The target is a DUF6907 domain-containing protein from Streptomyces albidoflavus, possibly just one domain of it. Its site spanned loops, strands and a little helix, mixing acidic side chains with exposed aromatic ones. The binder was an antibody Fv, numbered sequentially along each chain.

Target sequence: MSERIVRIRTVDHGTIETPCPGWCTEDHENDPFPTYRVDIDHKGPDTSIPVPTSSGPRTLLTTTLTRRPFTELATGTGTFVNVEIDGDWYPMGPAGLDAMAAGLVEAAVALRRTARHLAALQARERRR

Starting design: VH: QVQLQQSAAELARPGASVKMSCKASGYTFTFYYMHWIKQRPGQGLEWIGYIRVSTGPTEYNQKFRDKTTLTADKSSSTAYMQLSSLTSEDSAVYYCARHKPSYRSDFYWGQGTLVTVSA VL: QAVVTQESALTTSPGETVTLTCRSSTGAVKNGKGVNWVQEKPDHLFTGLIGGRFRLRPGVPARFSGSLIGDKAALTITGAQTEDEAIYFCALGYKLHWVFGGGTKLTVL

Predicted complex (target, then binder):
Amino acid sequence: MSERIVRIRTVDHGTIETPCPGWCTEDHENDPFPTYRVDIDHKGPDTSIPVPTSSGPRTLLTTTLTRRPFTELATGTGTFVNVEIDGDWYPMGPAGLDAMAAGLVEAAVALRRTARHLAALQARERRR
Amino acid sequence: QVQLQQSAAELARPGASVKMSCKASGYTFTFYYMHWIKQRPGQGLEWIGYIRVSTGPTEYNQKFRDKTTLTADKSSSTAYMQLSSLTSEDSAVYYCARHKPSYRSDFYWGQGTLVTVSA
Amino acid sequence: QAVVTQESALTTSPGETVTLTCRSSTGAVKNGKGVNWVQEKPDHLFTGLIGGRFRLRPGVPARFSGSLIGDKAALTITGAQTEDEAIYFCALGYKLHWVFGGGTKLTVL
């Protein structure tokens, strides 16, 4: 996808022009909330994974394509996926995402085993 | 898991200074701004300011600019707020809270530090 | 200086939908990027609920949602629960500054 040039207001470098990737959904030009240049980010759509609970659905994690073109942080200026869990975020590359996915598969198997065990216990309780 | 552990309650006399701390754990300290908020009984919340802990820039509510100094130590993941020239109006609970203004985050709050200023 | 105004108190019942509002003295709230909602429970337990662009904090029940209604920001609780009884603050961003509203005490009877 081609990148477009956007105008972004900064508190420390005035208004700058910078490429915005086609996957970015941020409305940089109509943002009334300026930021430092080093904190400029491009973000794709959020993908949230819900889980049901007795108190209603809750978000387990959220993934978002992210790039920070001027960052001084160790994440670097390239594209990564920002994974948010419980209000905190973790930058991930493809291998990290694959490892996280593997862990979630193992968790799902464990939950299904627990559900069968509970069902058996409940059935015994009803026969008494 | 994220924690913001604030320092113990302070008892001070008018005219003194106090410096309180906010130690962060469970997340990357330099990815967030550290904000400070004042709560007096029955008076709601007042935003004091923030420090961009990665590089040091600060921003203050005009009301607190001559009252407060915000600092941070990246090596210990600790933010500090100093209040100077204390008066009884500075008696309050003070919270640290992390946040990113340009990101879709919410405020994550510490447990608060009570400051009592009495003659 | 900007003033952020909230209802001082609201009463609802379990299962009902209630909406809290947040008004800026400087004009209409134009998007959710500078809007945050925070819950206070005893003793001084502050929990973020809604972040910028009305993003629901992970782990917060889905019955909570943020929106714009007219020229105000709004927090809606769809199907209120007794544990939702609390004080709710909005915080509005103005450039690099934040201003908290006075808080709304929600009673669930």
């Amino acid at each position: 996808m081609s990148e477009r040039i956007v105008r972004i207001r900064t508190v420390d470098h005035g208004t700058i022009e910078t490429p915005c990737p086609g996957w970015c959904t941020e409305d940089h030009e109509n943002d009334p909330f300026p930021t430092y240049r080093v904190d400029i980010d491009h973000k794709g759509p959020d993908t949230s994974i819900p889980v049901p609970t007795s108190s209603g659905p809750r978000t387990l994690l959220t993934t978002t394509l992210t790039r920070r073109p001027f960052t001084e942080l160790a994440t670097g200026t390239g594209t990564f996926v920002n994974v948010e869990i419980d209000g905190d975020w973790y930058p991930m590359g493809p291998a990290g995402l694959d490892a996280m996915a593997a862990g979630l598969v193992e968790a799902a198997v464990a939950l299904r085993r627990t559900a069968r065990h509970l069902a058996a216990l409940q059935a015994r309780e009803r026969r008494r | 898991q994220v924690q913001l552990q604030q320092s113990a309650a302070e008892l001070a006399r008018p005219g003194a200074s106090v410096k309180m701390s906010c130690k962060a754990s469970g997340y990357t300290f330099t990815f967030y701004y550290m904000h400070w908020i004042k709560q007096r009984p029955g008076q709601g919340l007042e935003w004091i300011g923030y420090i961009r802990v990665s590089t040091g820039p600060t921003e203050y509510n005009q009301k607190f600019r001559d009252k407060t100094t915000l600092t941070a130590d990246k090596s210990s993941s600790t933010a500090y707020m100093q209040l100077s020239s204390l008066t009884s109006e500075d008696s309050a609970v003070y919270y640290c809270a992390r946040h990113k203004p340009s990101y879709r985050s919410d405020f994550y709050w510490g447990q608060g530090t009570l400051v009592t200023v009495s003659a | 200086q900007a003033v952020v105004t909230q209802e001082s108190a609201l009463t609802t019942s379990p299962g009902e939908t209630v909406t809290l509002t947040c008004r800026s003295s400087t004009g209409a709230v134009k998007n959710g990027k500078g809007v945050n909602w925070v819950q206070e429970k005893p003793d001084h337990l502050f929990t973020g609920l809604i972040g910028g662009r009305f993003r629901l904090r992970p782990g917060v029940p889905a019955r909570f949602s943020g929106s714009l209604i007219g020229d105000k920001a709004a927090l809606t609780i769809t199907g209120a629960q007794t544990e939702d009884e609390a004080i709710y603050f909005c915080a509005l961003g103005y450039k690099l500054h934040w201003v908290f509203g006075g808080g709304t005490k929600l009673t669930v009877l």

All structures, and every gain, loss or tie described here, came from computation rather than measurement. Each variant was built on and compared with the baseline, the best design up to that point.

## Variant 1: heavy-chain 100 and 101

Lys100→Tyr and Pro101→Tyr changed heavy-chain CDR-H3, where the lysine had rested on target Trp89 and the proline on target Phe33. Predicted affinity rose sharply, and the variant became the baseline. Tyr100 still met Trp89 and also hydrogen-bonded to target Arg68 and Asn82, while Tyr101 lay against target Asp39. Tyrosine's ring and hydroxyl probably suited this mixed surface, though neither edit could be credited alone.

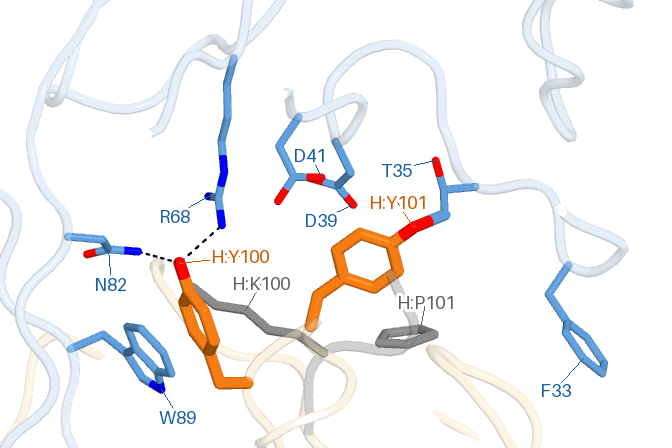
Heavy-chain Lys100→Tyr and Pro101→Tyr with target Phe33, Asp39, Arg68, Asn82 and Trp89; old side chains are gray, new ones orange and target residues blue. Each close-up shows one of several predicted models, with close polar atoms joined by dashes; the text goes by what most predictions agree on, which may be fewer bonds.

## Variant 2: heavy-chain 31 and 33

Heavy-chain Phe31→Leu and Tyr33→His altered CDR-H1. Phe31 had touched target Leu73 and Pro91; Tyr33 had leaned on target Tyr36 and hydrogen-bonded to Asp39. The result was a far poorer predicted binder and was discarded. It could not be placed reliably on the target, so no contacts explained the loss.

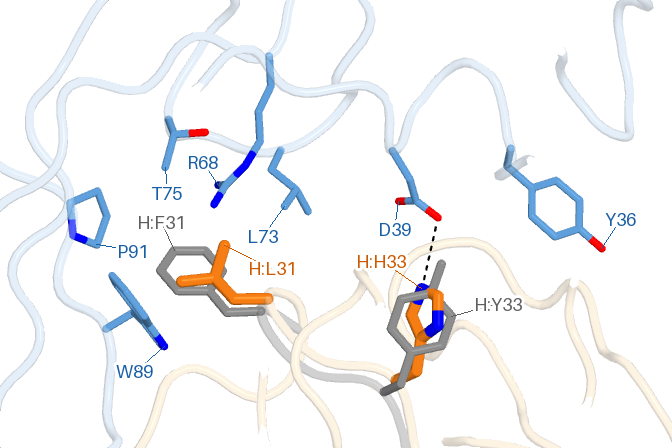
Heavy-chain Phe31→Leu and Tyr33→His with target Tyr36, Asp39, Leu73 and Pro91.

## Variant 3: heavy-chain 31 and 33

Heavy-chain Phe31→Tyr added a hydroxyl to the ring beside target Leu73 and Pro91, while Tyr33→Phe removed one from the ring engaging target Tyr36 and Asp39. Predicted binding was much weaker, and the baseline stood. Both rings kept their packing, but the hydrogen bond to Asp39 vanished. That was a plausible cause, although the hydroxyl at 31 may also have cost something.

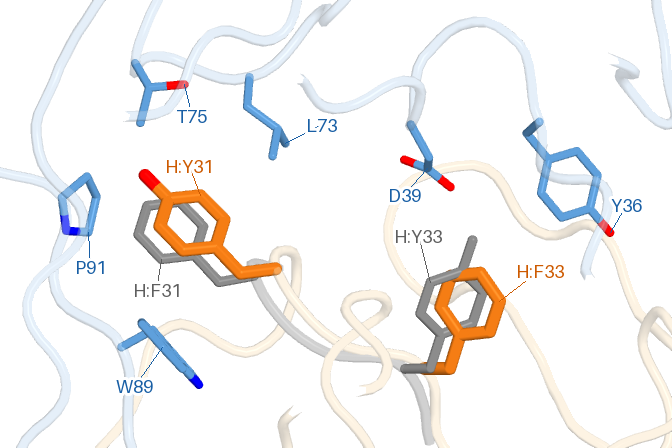
Heavy-chain Phe31→Tyr and Tyr33→Phe with target Tyr36, Asp39, Leu73 and Pro91.

## Variant 4: heavy-chain 50 and 57

Heavy-chain Tyr50→Trp and Pro57→Met replaced CDR-H2 residues that lay against target Tyr36, Tyr50 also hydrogen-bonding to it. A large predicted loss ruled the pair out. Both replacements still touched Tyr36, but the hydrogen bond disappeared, as did heavy-chain Tyr33's packing there. The bulkier side chains may have disturbed a close fit.

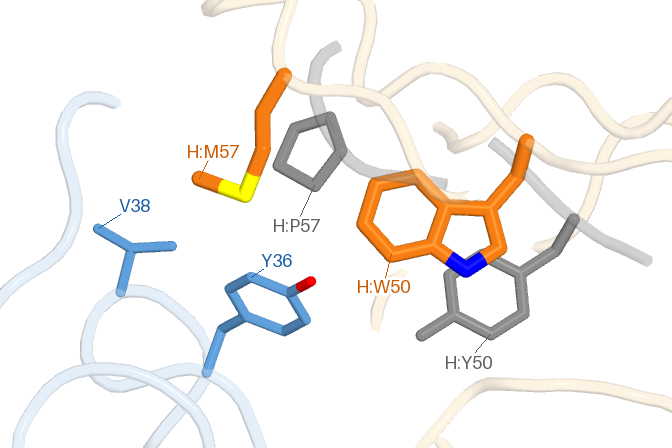
Heavy-chain Tyr50→Trp and Pro57→Met with target Tyr36 and Val38.

## Variant 5: light-chain 95

Light-chain Lys95→Trp replaced a CDR-L3 residue that only grazed target Phe33. Predicted affinity was essentially unchanged, so the edit was not kept. The tryptophan reached target Val11 and Pro34, but heavy-chain Asp106 now sat near the like-charged target Glu84, perhaps offsetting the extra packing.

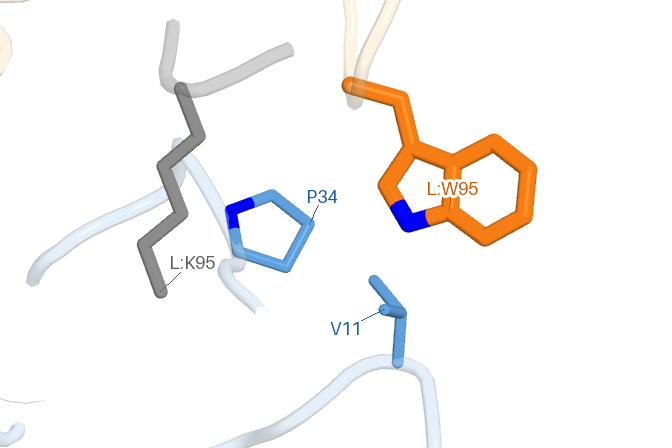
Light-chain Lys95→Trp with target Val11 and Pro34, the old binder overlaid on the new pose.

## Variant 6: heavy-chain 27

Heavy-chain Tyr27→Glu put an acid in CDR-H1, where the ring had brushed target Asp88. Predicted binding held level, and the baseline stayed. The glutamate found no lasting partner, the pose shifted, and heavy-chain Thr28 hydrogen-bonded to Asp88. The ring had apparently contributed little.

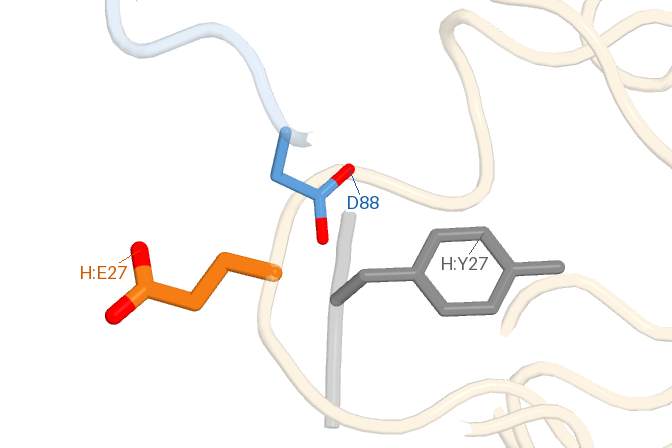
Heavy-chain Tyr27→Glu with target Asp88.

## Variant 7: heavy-chain 100 and 102

Heavy-chain Tyr100→Met replaced the residue engaging target Arg68, Asn82 and Trp89, and Ser102→Met replaced one with no stable contact. Predicted affinity fell steeply, and both edits were dropped. Met102 reached target Asp39, Asp41 and Arg68, with a backbone hydrogen bond to Lys43, but Met100 held nothing consistently. Losing the tyrosine probably outweighed the new contacts.

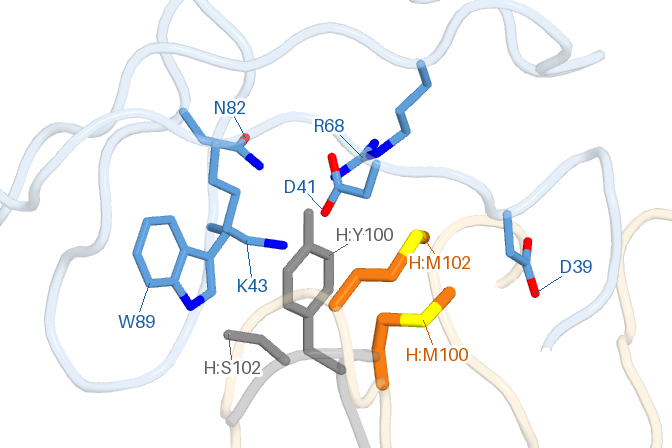
Heavy-chain Tyr100→Met and Ser102→Met with target Asp39, Asp41, Lys43, Arg68, Asn82 and Trp89.

## Variant 8: heavy-chain 102 and light-chain 95

Heavy-chain Ser102→Tyr enlarged the unengaged serine, and light-chain Lys95→Gly removed the side chain skimming target Phe33. This was a better predicted binder and became the baseline. Tyr102 settled against target Asp39, Asp41 and Arg68, and heavy-chain Tyr103 gained contacts with target Arg68, Asn82 and Trp89. Gly95 stayed marginal, so filling the space at 102 seemed the likelier cause, though it was not tested alone.

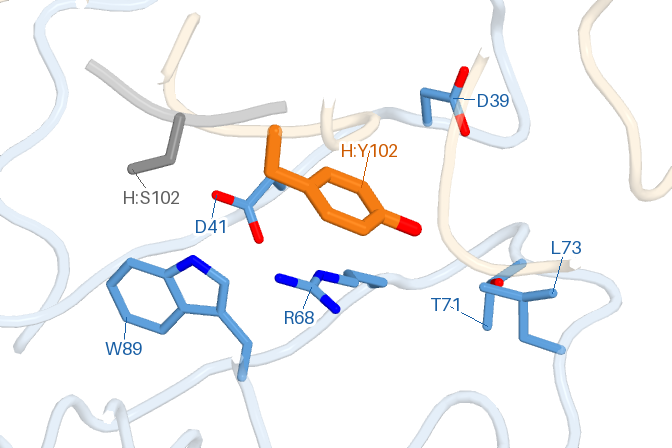
Heavy-chain Ser102→Tyr with target Asp39, Asp41 and Arg68.

## Variant 9: heavy-chain 101

Heavy-chain Tyr101→Trp enlarged a ring that by then rested on target Leu73. The edit brought a predicted gain and joined the baseline. Trp101 lay against target Thr35 and Asp39 and hydrogen-bonded to Thr35, while heavy-chain Tyr102 gained a hydrogen bond to Asp39. The indole, a broad ring carrying a hydrogen-bond donor, probably fitted this polar patch better.

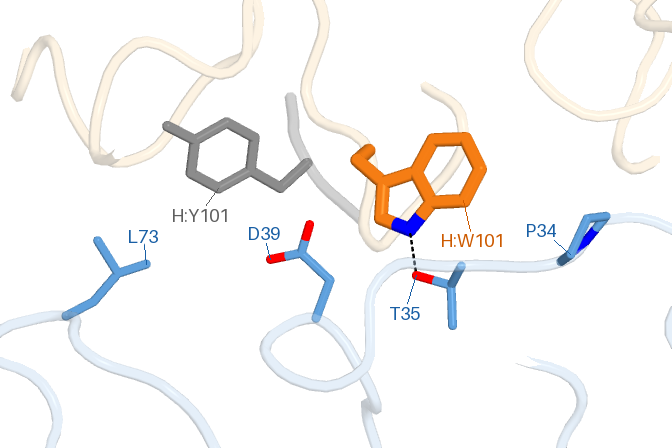
Heavy-chain Tyr101→Trp with target Thr35, Asp39 and Leu73.

## Variant 10: heavy-chain 50 and 102

Heavy-chain Tyr50→Asp removed a partner of target Tyr36, and Tyr102→Gly removed the ring spanning target Asp39, Asp41 and Arg68. Predicted binding was weaker, leaving the baseline in place. Neither replacement kept a stable contact, and heavy-chain Trp101 lost its hydrogen bond to target Thr35. Both side chains were probably too short, but their shares of the loss were unknown.

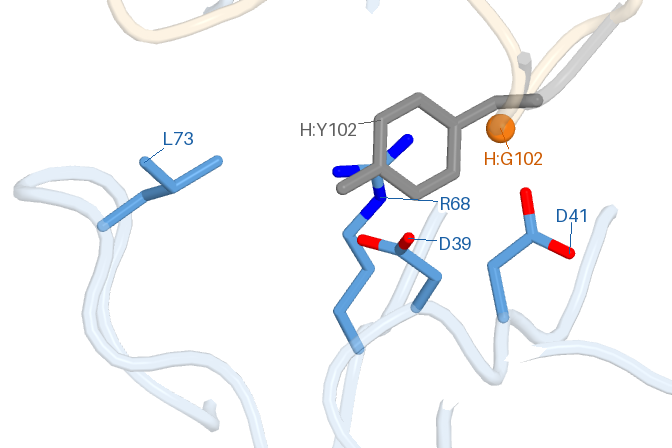
Heavy-chain Tyr102→Gly with target Asp39, Asp41 and Arg68.

## Variant 11: light-chain 93

Light-chain Gly93→Asn added a side chain in CDR-L3, at the fringe of target Phe33. Predicted affinity fell substantially, and glycine was retained. Asn93 was just as peripheral, so its own contacts did not explain the result. Distant interactions vanished, including heavy-chain Arg52's salt bridge to target Glu72, possibly because the added bulk displaced neighbouring loops.

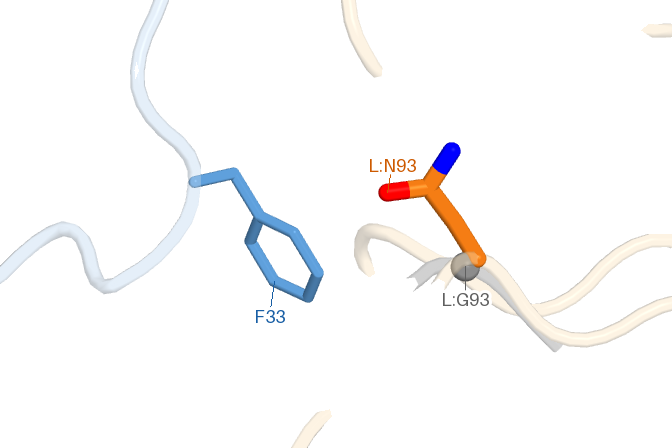
Light-chain Gly93→Asn with target Phe33.

## Variant 12: heavy-chain 55 and light-chain 34

Heavy-chain Thr55→His changed a CDR-H2 residue resting on target Glu72, and light-chain Gly34→Pro changed a CDR-L1 residue just within reach of target Phe33. The predicted loss was large, and neither edit was kept. Pro34 pressed against Phe33, but His55 scarcely met Glu72, and in a shifted pose heavy-chain Trp101 left target Thr35. Either histidine's bulk or proline's rigidity might have unseated the binder.

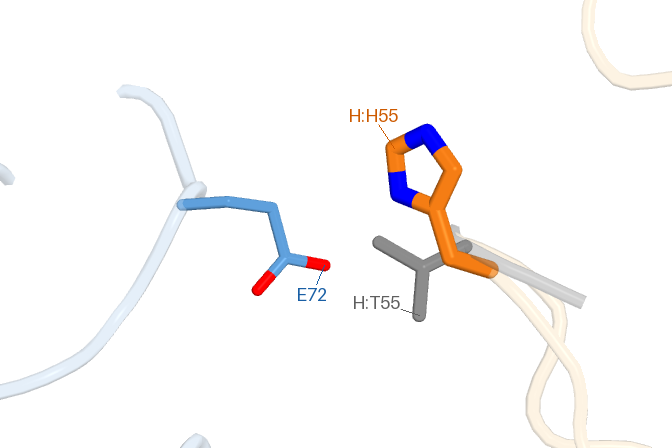
Heavy-chain Thr55→His with target Glu72.

## Variant 13: heavy-chain 32

Heavy-chain Tyr32→Asn shortened a CDR-H1 residue that lay on target Trp89 and hydrogen-bonded to its backbone. The variant was a much poorer predicted binder and was set aside. Asn32 made no lasting contact, and heavy-chain Tyr100 lost its hydrogen bond to target Arg68. Polarity apparently could not replace the ring's reach.

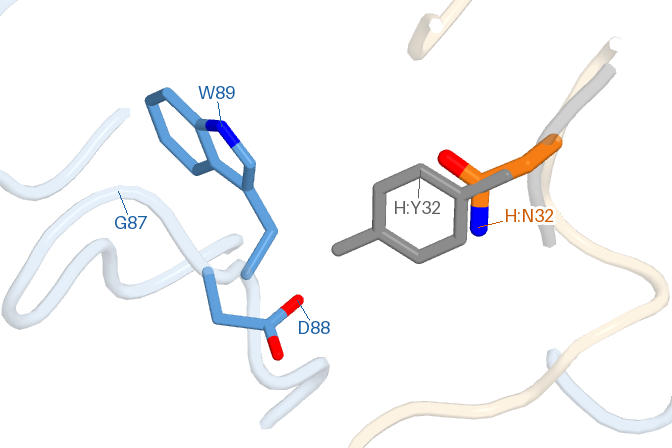
Heavy-chain Tyr32→Asn with target Gly87, Asp88 and Trp89.

## Variant 14: heavy-chain 52

Heavy-chain Arg52→Trp replaced the CDR-H2 residue that formed salt bridges with target Asp39 and Glu72. Predicted binding became far weaker, so arginine stayed. No dependable pose emerged to show why, but a rigid, neutral ring would be expected to suit those acids poorly.

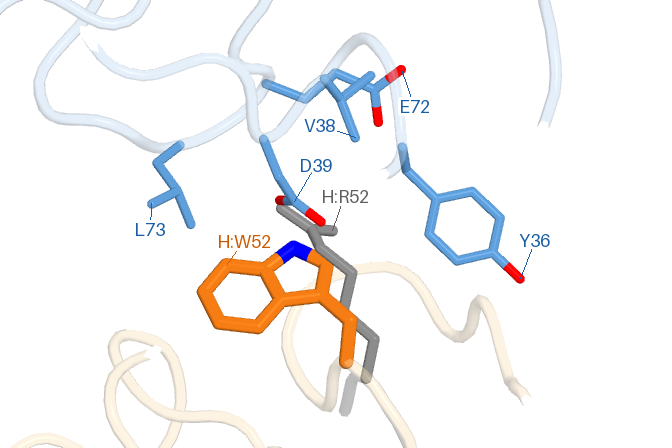
Heavy-chain Arg52→Trp with target Asp39 and Glu72.

## Variant 15: heavy-chain 32

Heavy-chain Tyr32→Ala reduced the residue holding target Trp89 to a methyl group. Predicted affinity dropped heavily, and the baseline remained. Ala32 had no stable partner, and hydrogen bonds from heavy-chain Arg98 and Tyr100 to the target disappeared. As with asparagine, this suggested that Tyr32 both gripped Trp89 and positioned CDR-H3.

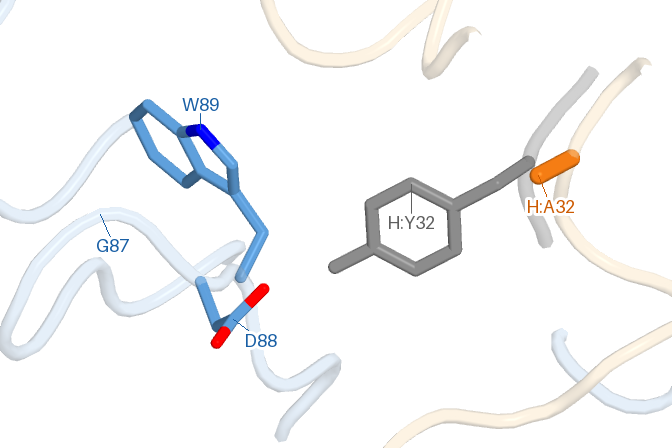
Heavy-chain Tyr32→Ala with target Gly87, Asp88 and Trp89.

## Variant 16: heavy-chain 52 and 103

Heavy-chain Arg52→Gly removed the charge facing target Asp39 and Glu72. Tyr103→Phe took the hydroxyl from a heavy-chain residue that touched target Lys43 and Trp89 and hydrogen-bonded to Thr64. A large predicted loss followed, and the pair was rejected. The pose moved, Gly52 was disengaged, and Phe103 retained only Lys43. Losing the salt bridges could explain both substitutions at 52, leaving the hydroxyl's importance unresolved.

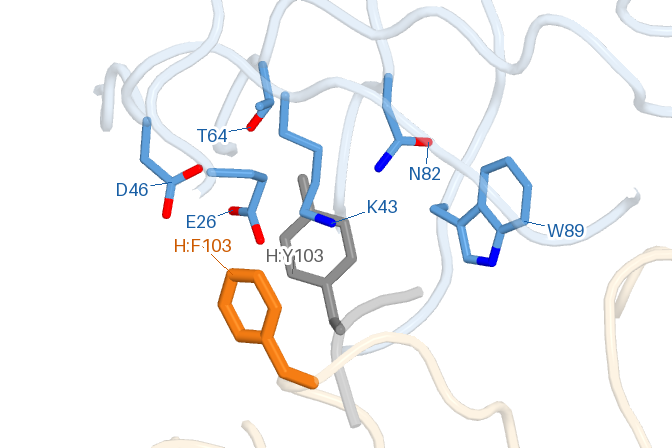
Heavy-chain Tyr103→Phe with target Lys43, Thr64 and Trp89.

## Variant 17: heavy-chain 31 and 100

Heavy-chain Phe31→Arg placed a charge beside target Leu73 and Pro91, and Tyr100→Phe removed the hydroxyl serving target Arg68 and Asn82. Predicted binding was much weaker, and neither edit was adopted. In a shifted pose, Arg31 hydrogen-bonded to the backbone of target Trp89, while Phe100 moved onto target Asp39. Each had left its former partners, so either could have caused the loss.

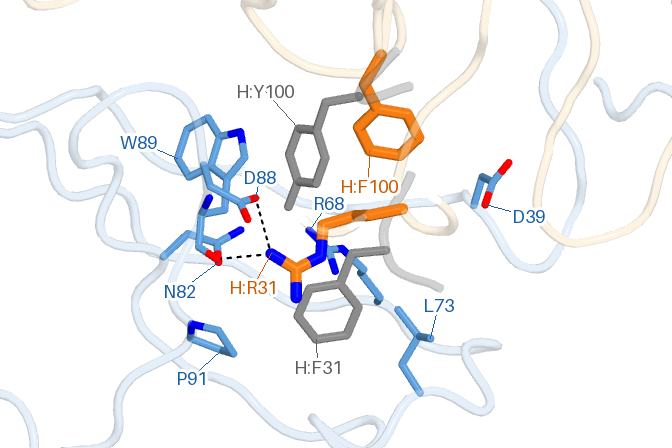
Heavy-chain Phe31→Arg and Tyr100→Phe with target Asp39, Arg68, Leu73, Asn82, Trp89 and Pro91.

## The resulting design

Variant 9 was the best overall, a far better predicted binder than the start, with a confidently modelled interface. It carried heavy-chain Lys100→Tyr, Pro101→Trp and Ser102→Tyr, plus light-chain Lys95→Gly.

Final design: VH: QVQLQQSAAELARPGASVKMSCKASGYTFTFYYMHWIKQRPGQGLEWIGYIRVSTGPTEYNQKFRDKTTLTADKSSSTAYMQLSSLTSEDSAVYYCARHYWYYRSDFYWGQGTLVTVSA VL: QAVVTQESALTTSPGETVTLTCRSSTGAVKNGKGVNWVQEKPDHLFTGLIGGRFRLRPGVPARFSGSLIGDKAALTITGAQTEDEAIYFCALGYGLHWVFGGGTKLTVL

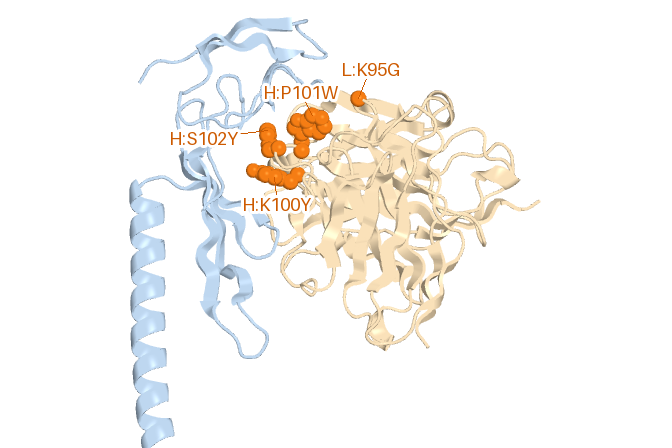
The whole final complex, with the target pale blue, the binder pale orange and side chains that differ from the start as orange spheres.

## What the target wants

The predictions favored aromatic side chains that also hydrogen-bond, especially in heavy-chain CDR-H3: Tyr100 toward target Arg68, Asn82 and Trp89, Trp101 toward Thr35, and Tyr102 toward Asp39, Asp41 and Arg68. Single edits supported keeping heavy-chain Tyr32 on target Trp89, heavy-chain Arg52 between target Asp39 and Glu72, and glycine at light-chain 93.

Paired edits argued less firmly for heavy-chain Phe31 against target Leu73 and Pro91, heavy-chain Tyr33 and Tyr50 around target Tyr36, and heavy-chain Tyr103 near target Thr64. Heavy-chain 27 and light-chain 95 tolerated the changes tried.

The predictions disfavored shrinking the central aromatics, stripping their hydroxyls, removing the charge at heavy-chain 52, and adding bulk in CDR-H2 or at light-chain 93.